Interviewer: The target is a GRAM domain-containing protein from Actinomycetes: MKQPKTQLGAGETLLERWGANRTQSDQRAVGGHLYLTDQRLLFEPHRFDASLSGRGASVLLHDITDVVRVPRDLKHFFGGGLRARLGVVTARGTHLFVVNDLAGKARRILEERDRSRSSG

The starting minibinder is: DESKEEDKEILKKALKKMAKILKKKYGMPPEEIKTILEIVEYAFLNNYFFTFNFYYDKDNKLYVYVRVYEN

This is the structural model for those sequences.
Amino acid sequence: MKQPKTQLGAGETLLERWGANRTQSDQRAVGGHLYLTDQRLLFEPHRFDASLSGRGASVLLHDITDVVRVPRDLKHFFGGGLRARLGVVTARGTHLFVVNDLAGKARRILEERDRSRSSG
Amino acid sequence: DESKEEDKEILKKALKKMAKILKKKYGMPPEEIKTILEIVEYAFLNNYFFTFNFYYDKDNKLYVYVRVYEN
Repeated sequence: MKQPKTQLGAGETLLERWGANRTQSDQRAVGGHLYLTDQRLLFEPHRFDASLSGRGASVLLHDITDVVRVPRDLKHFFGGGLRARLGVVTARGTHLFVVNDLAGKARRILEERDRSRSSG
Repeated sequence: DESKEEDKEILKKALKKMAKILKKKYGMPPEEIKTILEIVEYAFLNNYFFTFNFYYDKDNKLYVYVRVYEN
């Protein structure tokens, strides 16, 4: 499995790598990869997107309160709203991603969150 | 099927809004708007991901770049 450029922490294990677009603002989405580890979700923009001020994101599994399907938002299609999005809910806000197999990925993330809580 | 028909209606609404914004806010010529809409339609109907980037070069010329990410 191709590794993220971001250095993983000690003992952190990479589990999944998914192509994804992350909503950065209502009128901007950023292409990249969403990595699931045994500790967090990590979004890395593609090199091109990063050169245009695309930003990464890191969300600890422990901080995820829910993972939901967010319906299309045609008011904000430049931000990725033309598709339903994966919503990773935290106390500080919701991260939005366009991904394939949204329901399966939501379930996978919640399973890893629950696994991390039981081990810990 | 019915999910494809719903997607076509959503796409039709979105393309109309895109054309209006590209014309009014960004002042794009009709041929460039048509090209953008065709790329978006292609990407959406094939379930590809896509993003938009808007930037002005040193001569204040607008570029709208649509990236399509194929599975």

Designer: All structures and outcomes here come from a structural model, so they are plausible predictions that remain unverified.

Interviewer: What do the binder mutations p.Ala14Gly and p.Phe49Leu do?

Designer: Ala14 grazes target Leu74, Phe77 and Leu82, while Phe49 lies against target Gly19 to Asn21 and Val98 to Asn100. Predicted binding is improved, making this the best design so far. Leu49 keeps those neighbors except Asn100, and Gly14 makes only faint contact. Leucine may fit this patch better, though either mutation could be responsible.

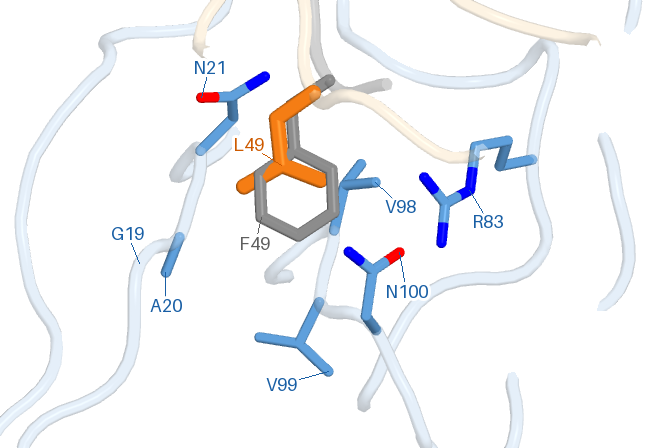
p.Phe49Leu, old side chain gray and new orange, with target residues including Asn21 and Val98 in blue. Only one of the repeated predictions is pictured each time, with dashes for its possible hydrogen bonds; the discussion ignores those that don't recur across predictions.

Interviewer: What about adding p.Lys13Trp and p.Val40Glu?

Designer: Lys13 just brushes target Leu74, and Val40 target Leu82. The pair is predicted to be very harmful. The model cannot place this mutant reliably, so its contacts explain nothing. A charge at a possibly buried helix position could be disruptive, as could tryptophan's bulk.

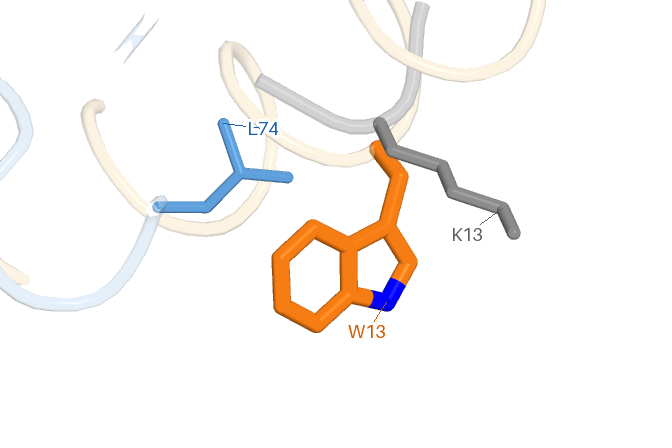
p.Lys13Trp and target Leu74.

Interviewer: And p.Ile21Val with p.Asn47Ala?

Designer: Ile21 rests against target Phe77, and Asn47 has a backbone hydrogen bond with target Asn100. Predicted binding is essentially unchanged, so neither is kept. Both interactions survive, presumably because valine is still hydrophobic and the bond doesn't need asparagine's side chain.

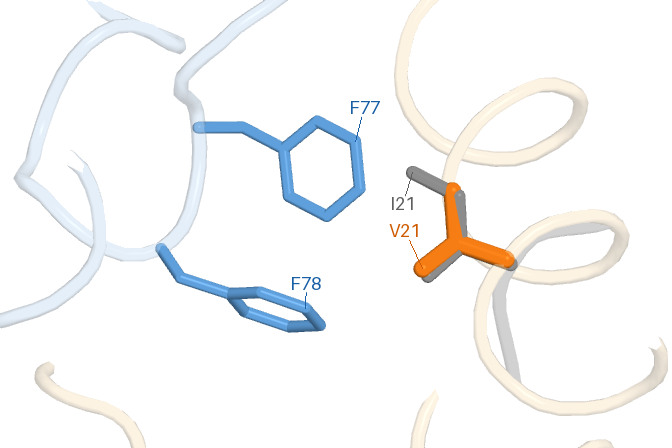
p.Ile21Val with target Phe77 and Phe78.

Interviewer: How do p.Phe52Val and p.Arg67Leu fare?

Designer: These strand residues meet target Phe78 and Phe48, respectively. The mutant is expected to be a much weaker binder. Val52 still reaches Phe78, but Leu67 leaves Phe48 and only skims target His46 and Asp49. Losing arginine's reach and charge near that aspartate may contribute.

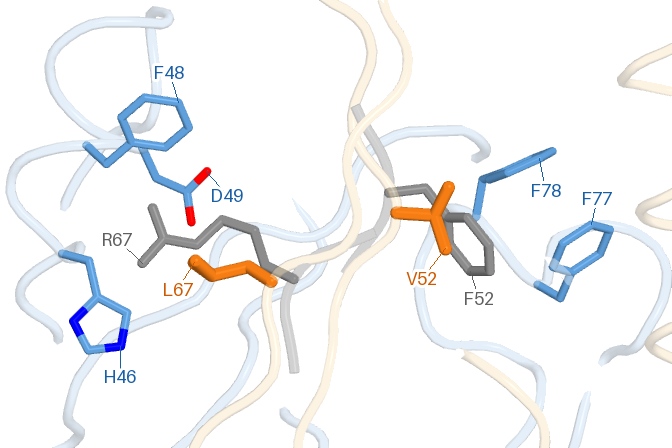
p.Arg67Leu and p.Phe52Val with target Phe48, Asp49 and Phe78.

Interviewer: Take p.Lys8Arg, p.Ile10Tyr and p.Arg67Gly.

Designer: Lys8 has no lasting partner, Ile10 touches target Arg72, and Arg67 touches target Phe48. Predicted binding is reduced. Arg8 stays unengaged, while Tyr10 adds target Leu74 and Leu82 and hydrogen bonds to that loop's backbone. Gly67 loses contact, which may outweigh those gains.

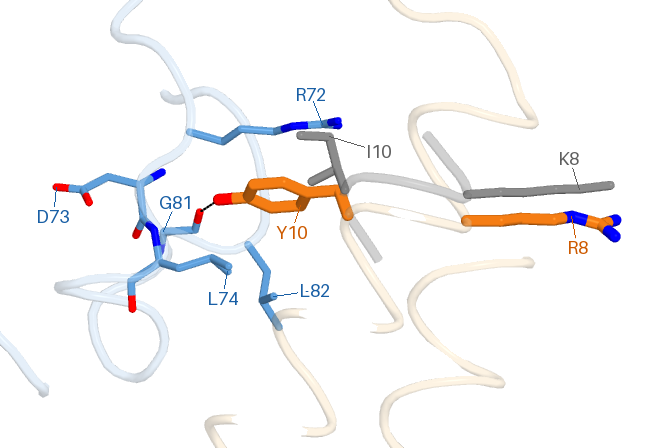
p.Ile10Tyr and p.Lys8Arg with target Arg72, Leu74 and Leu82.

Interviewer: What happens with p.Phe44Leu, p.Asn47Thr and p.Arg67Lys?

Designer: Phe44 lies against target Leu82 and Arg83, Asn47 bonds to target Asn100, and Arg67 meets target Phe48. The set is predicted to be neutral and isn't kept. Leu44 retains only Arg83, but Thr47 preserves the backbone bond and Lys67 still reaches Phe48. Another long, positive side chain seems an adequate substitute.

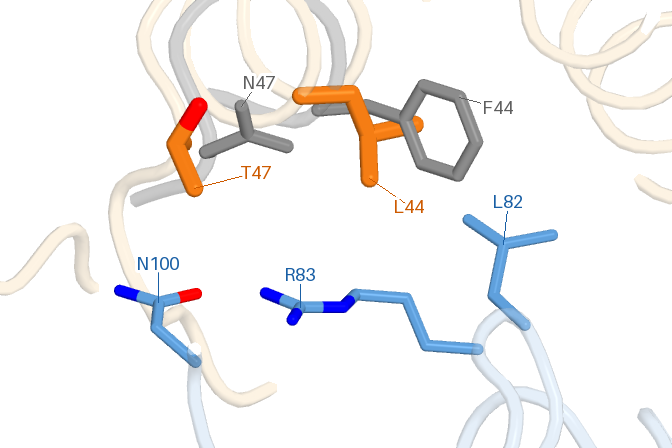
p.Phe44Leu and p.Asn47Thr with target Leu82, Arg83 and Asn100.

Interviewer: Suppose p.Ile10Tyr joins p.Phe52Val and p.Arg67Leu.

Designer: The original residues touch target Arg72, Phe78 and Phe48, respectively. This is predicted to be deleterious, though less so than the same pair without Tyr10. Leu67 now reaches Phe48, and Tyr10 again spreads across the target's Arg72 to Leu82 loop. The comparison suggests that a ring at binder position 10 helps.

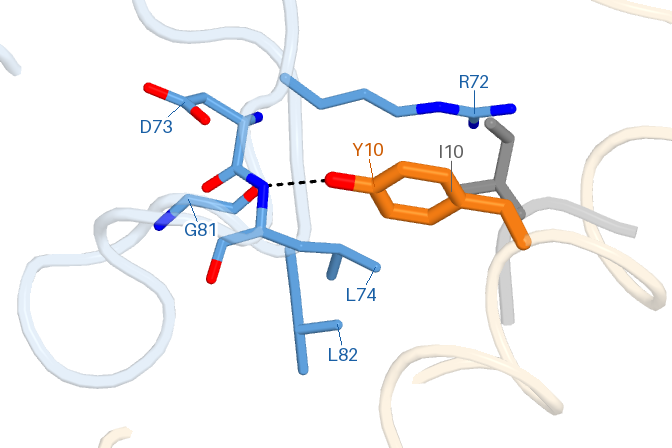
p.Ile10Tyr with target Arg72, Leu74, Gly81 and Leu82.

Interviewer: And p.Asn47Phe with p.Phe52Val?

Designer: Asn47 has its backbone bond with target Asn100, and Phe52 touches target Phe78. This mutant is expected to be a stronger binder and becomes the best design so far. Phe47 bonds through the backbone with target Arg83 instead, as does binder Phe44. Val52 keeps Phe78, which binder Ile21 now reaches too. The binder may settle better against this loop, and Val52 alone seems unlikely to explain the earlier losses.

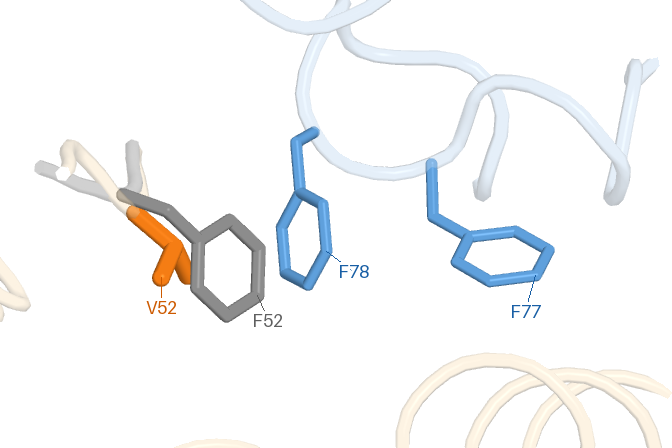
p.Phe52Val with target Phe77 and Phe78.

Interviewer: What follows from p.Glu2Arg and p.Leu49Val?

Designer: Glu2 forms salt bridges with target Arg69 and Arg72, and Leu49 covers target Gly19 to Asn21 and Val98. Predicted binding is sharply reduced. Arg2 finds no partner, plausibly repelled by those arginines. The shorter Val49 gains target Val99 but loses Asn21, so both mutations are suspects.

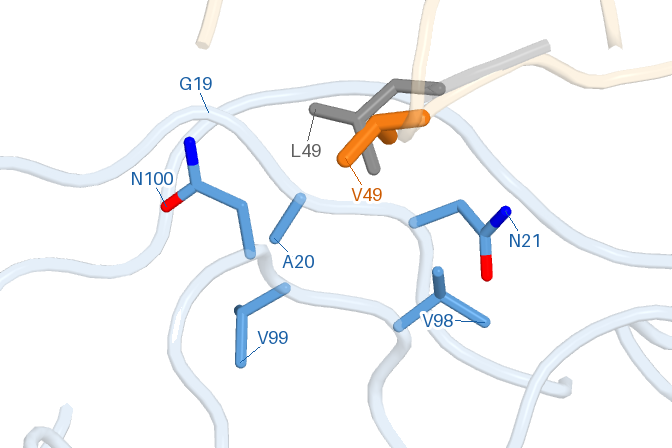
p.Leu49Val with target Ala20, Asn21, Val98 and Val99.

Interviewer: How about p.Met18Tyr and p.Phe50Gln?

Designer: Met18 nestles among target Phe77, Phe78 and Leu82, while Phe50 has a backbone hydrogen bond with target Asn21. Together they are predicted to be strongly deleterious. Tyr18 loses Leu82, and Gln50 keeps the bond. That small shift hardly explains the drop, though more polar side chains might disturb the binder's own core.

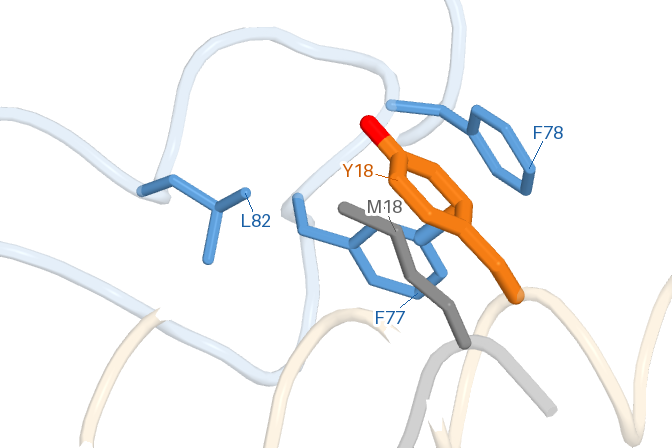
p.Met18Tyr with target Phe77, Phe78 and Leu82.

Interviewer: Consider p.Ile10Phe, p.Lys17Tyr and p.Phe54Pro.

Designer: Ile10 touches target Arg72, Lys17 target Leu74 and Phe77, and Phe54 target Phe78. The trio is predicted to be beneficial, and it is now the best design so far. Phe10 adds target Leu74 and Leu82, Tyr17 adds target Lys75, and Pro54 retains Phe78. The new helix rings probably cover this largely hydrophobic loop more fully, although no mutation is isolated.

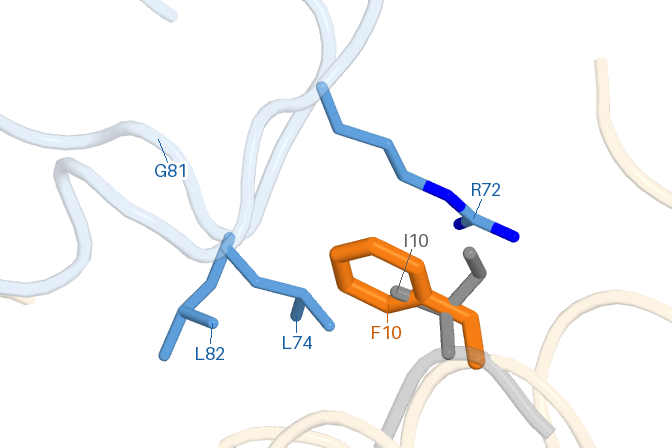
p.Ile10Phe with target Arg72, Leu74 and Leu82.

Interviewer: What do p.Lys24Asp and p.Arg67Thr do?

Designer: Lys24 has no regular target partner, while Arg67 meets target Phe48 and forms a salt bridge with target Asp49. The mutant is expected to be a far weaker binder. Thr67 only grazes Asp49, and Asp24 stays unengaged. The lost bridge may matter, but aspartate could also destabilize the binder's helix.

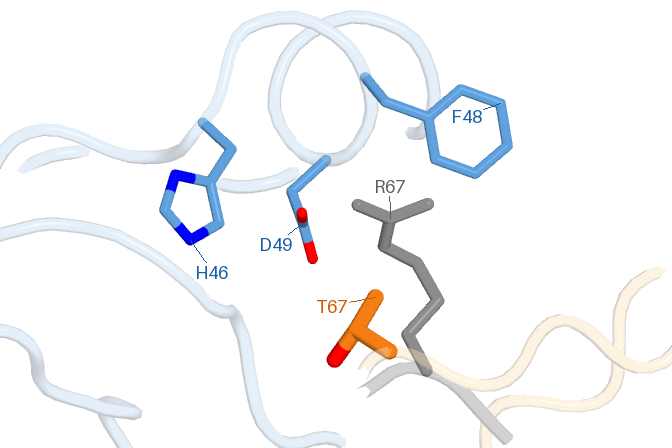
p.Arg67Thr with target His46, Phe48 and Asp49.

Interviewer: And p.Val52Phe with p.Tyr69Arg?

Designer: Val52 touches target Phe78. Tyr69 lies against target Gly31, His46 and Asp49, hydrogen bonding to the last. Predicted binding is reduced. Phe52 adds target Phe77 and Leu82, while Arg69 bonds to target Asn21 and nearby backbone but leaves His46 and Asp49. The new contacts apparently don't replace the tyrosine's fit.

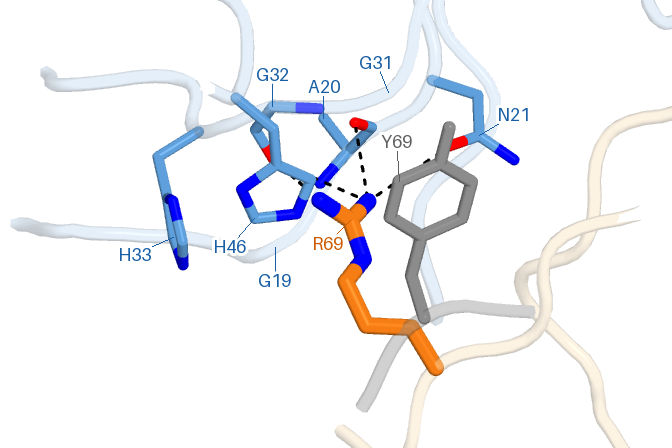
p.Tyr69Arg with target Asn21, Gly31, Gly32 and His46.

Interviewer: What about p.Phe10Leu and p.Pro54Phe?

Designer: Phe10 spans target Arg72, Leu74 and Leu82, and Pro54 meets target Phe78. These are predicted to be very harmful. Phe54 keeps that contact, but Leu10 retains only Arg72, as isoleucine did. This fits a preference for a ring at position 10, though losing the proline may count too.

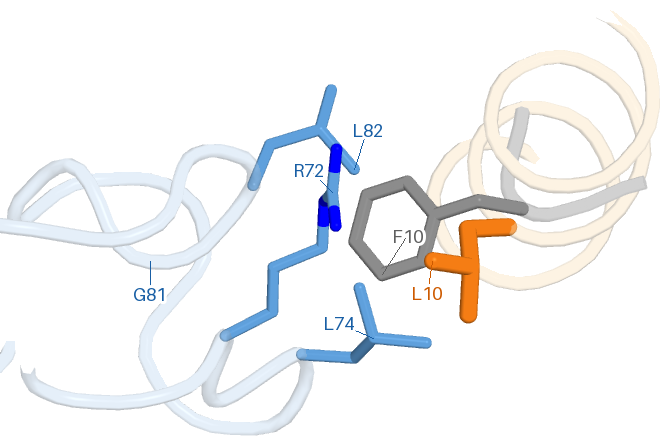
p.Phe10Leu with target Arg72, Leu74 and Leu82.

Interviewer: How do p.Leu22Ile, p.Tyr48Asn and p.Tyr69Pro fare?

Designer: Leu22 skims target Phe78. Tyr48 covers target Arg83 and Val98 to Asn100, and Tyr69 meets target Gly31, His46 and Asp49. The model expects a weaker binder. Ile22 reaches target Phe77. Asn48 keeps a backbone bond with Arg83 and bonds to Asn100 but loses the packing, while Pro69 merely brushes target Asn21. Removing both rings probably leaves too much surface uncovered.

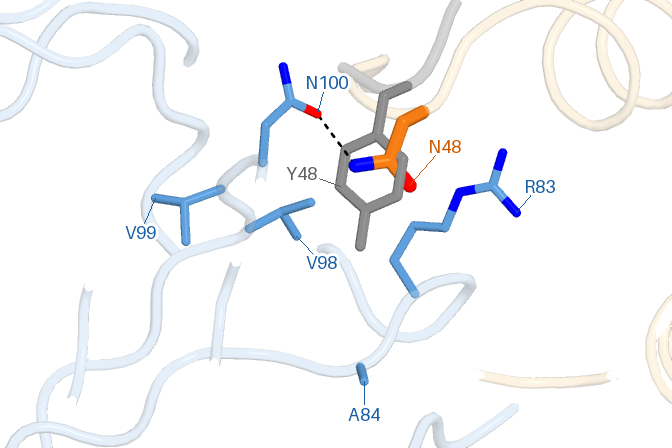
p.Tyr48Asn with target Arg83, Val98, Val99 and Asn100.

Interviewer: Take p.Phe10Tyr, p.Met18Leu and p.Arg67Gly.

Designer: Phe10 spans target Arg72, Leu74 and Leu82, Met18 touches target Phe77, and Arg67 engages target Phe48 and Asp49. The combination is predicted to be harmless, but with no clear gain it isn't kept. Tyr10 preserves the packing and bonds to Leu74's backbone, Leu18 adds target Phe78, and Gly67 loses contact. Arg67 thus looks dispensable here, perhaps because the other mutations compensate.

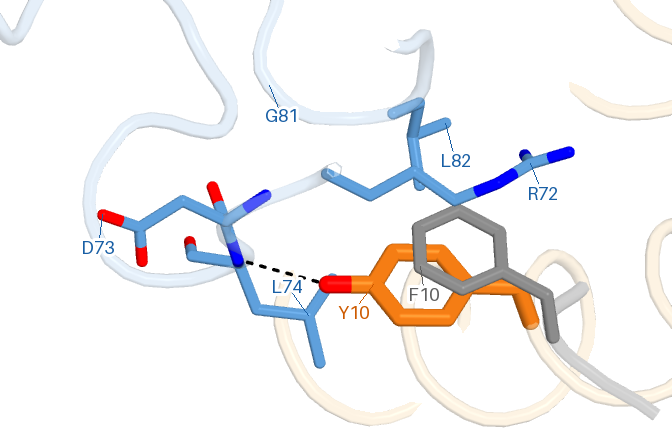
p.Phe10Tyr with target Arg72, Leu74 and Leu82.

Interviewer: What happens with p.Asp7Tyr and p.Tyr69Asp?

Designer: Asp7 forms a salt bridge with target Arg72, and Tyr69 sits against target Gly31, His46 and Asp49. Predicted binding is greatly reduced. Tyr7 trades the bridge for a hydrogen bond with target Arg83, and Asp69 makes only slight contact with target Asn21. Besides losing the ring, this puts a negative charge near Asp49, which is probably unfavorable.

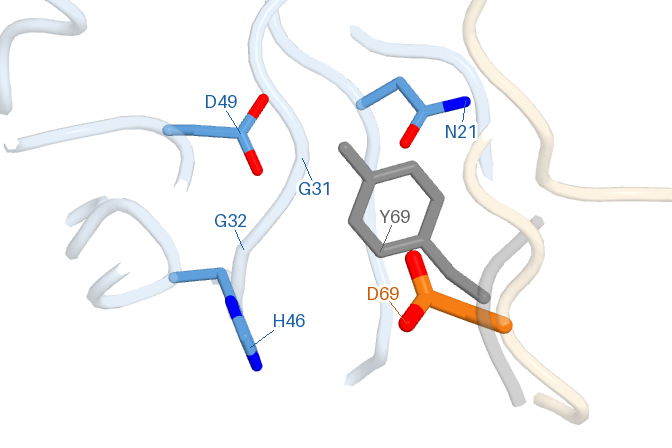
p.Tyr69Asp with target Asn21, Gly31, His46 and Asp49.

Interviewer: And p.Tyr17Arg, p.Leu49Met and p.Val52Met?

Designer: Tyr17 covers target Leu74, Lys75 and Phe77, Leu49 target Gly19 to Asn21 and Val98, and Val52 target Phe78. The set is predicted to be highly deleterious. Arg17 keeps only Leu74, Met49 swaps Asn21 for target Val99, and Met52 adds Phe77. Arginine may suit this already positive loop poorly, and the flexible methionines may fit less snugly.

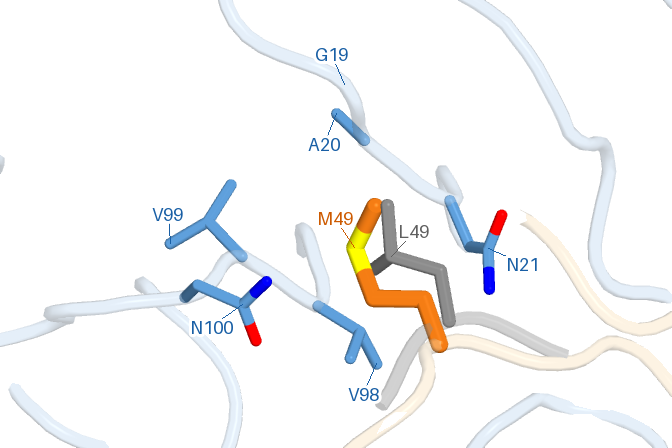
p.Leu49Met with target Ala20, Asn21, Val98 and Val99.

Interviewer: Which design comes out best overall?

Designer: The one carrying p.Ile10Phe, p.Ala14Gly, p.Lys17Tyr, p.Asn47Phe, p.Phe49Leu, p.Phe52Val and p.Phe54Pro. Its interface is modelled with confidence, and it is expected to be a much stronger binder than the starting design.

Its sequence is: DESKEEDKEFLKKGLKYMAKILKKKYGMPPEEIKTILEIVEYAFLNFYLFTVNPYYDKDNKLYVYVRVYEN

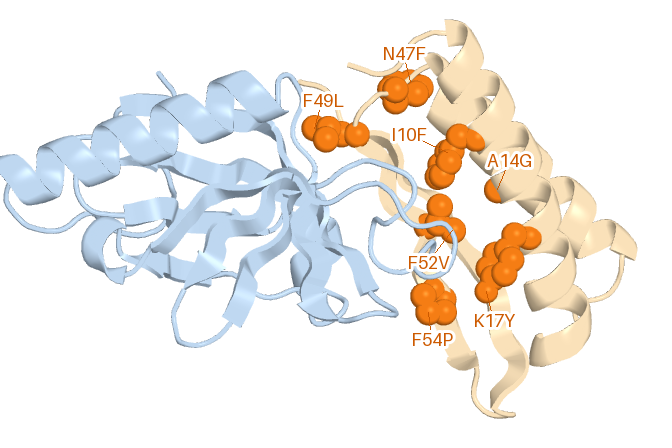
The final complex, target pale blue and binder pale orange, with side chains that differ from the start as orange spheres.

Interviewer: What does this target want from a binder?

Designer: The predictions favor hydrophobic cover for the target's Arg72 to Arg83 loop. That means phenylalanine or tyrosine at binder position 10, tyrosine at 17, and nonpolar residues at 18, 21, 52 and 54 around target Phe77 and Phe78. Acidic binder residues at 2 and 7 complement target Arg69 and Arg72.

Further along, they favor backbone bonds with target Arg83 and Asn21, binder Tyr48 and Leu49 by target Val98, and binder Tyr69 against target His46 and Asp49. A long, positive residue at binder position 67 suits target Phe48 and Asp49, but isn't essential.

Since mutations come in groups, individual effects remain inferences. Still, the predictions argue against swapping the rings at binder positions 10, 48 and 69 for nonaromatic residues, placing like charges together, or making positions 40 and 50 polar.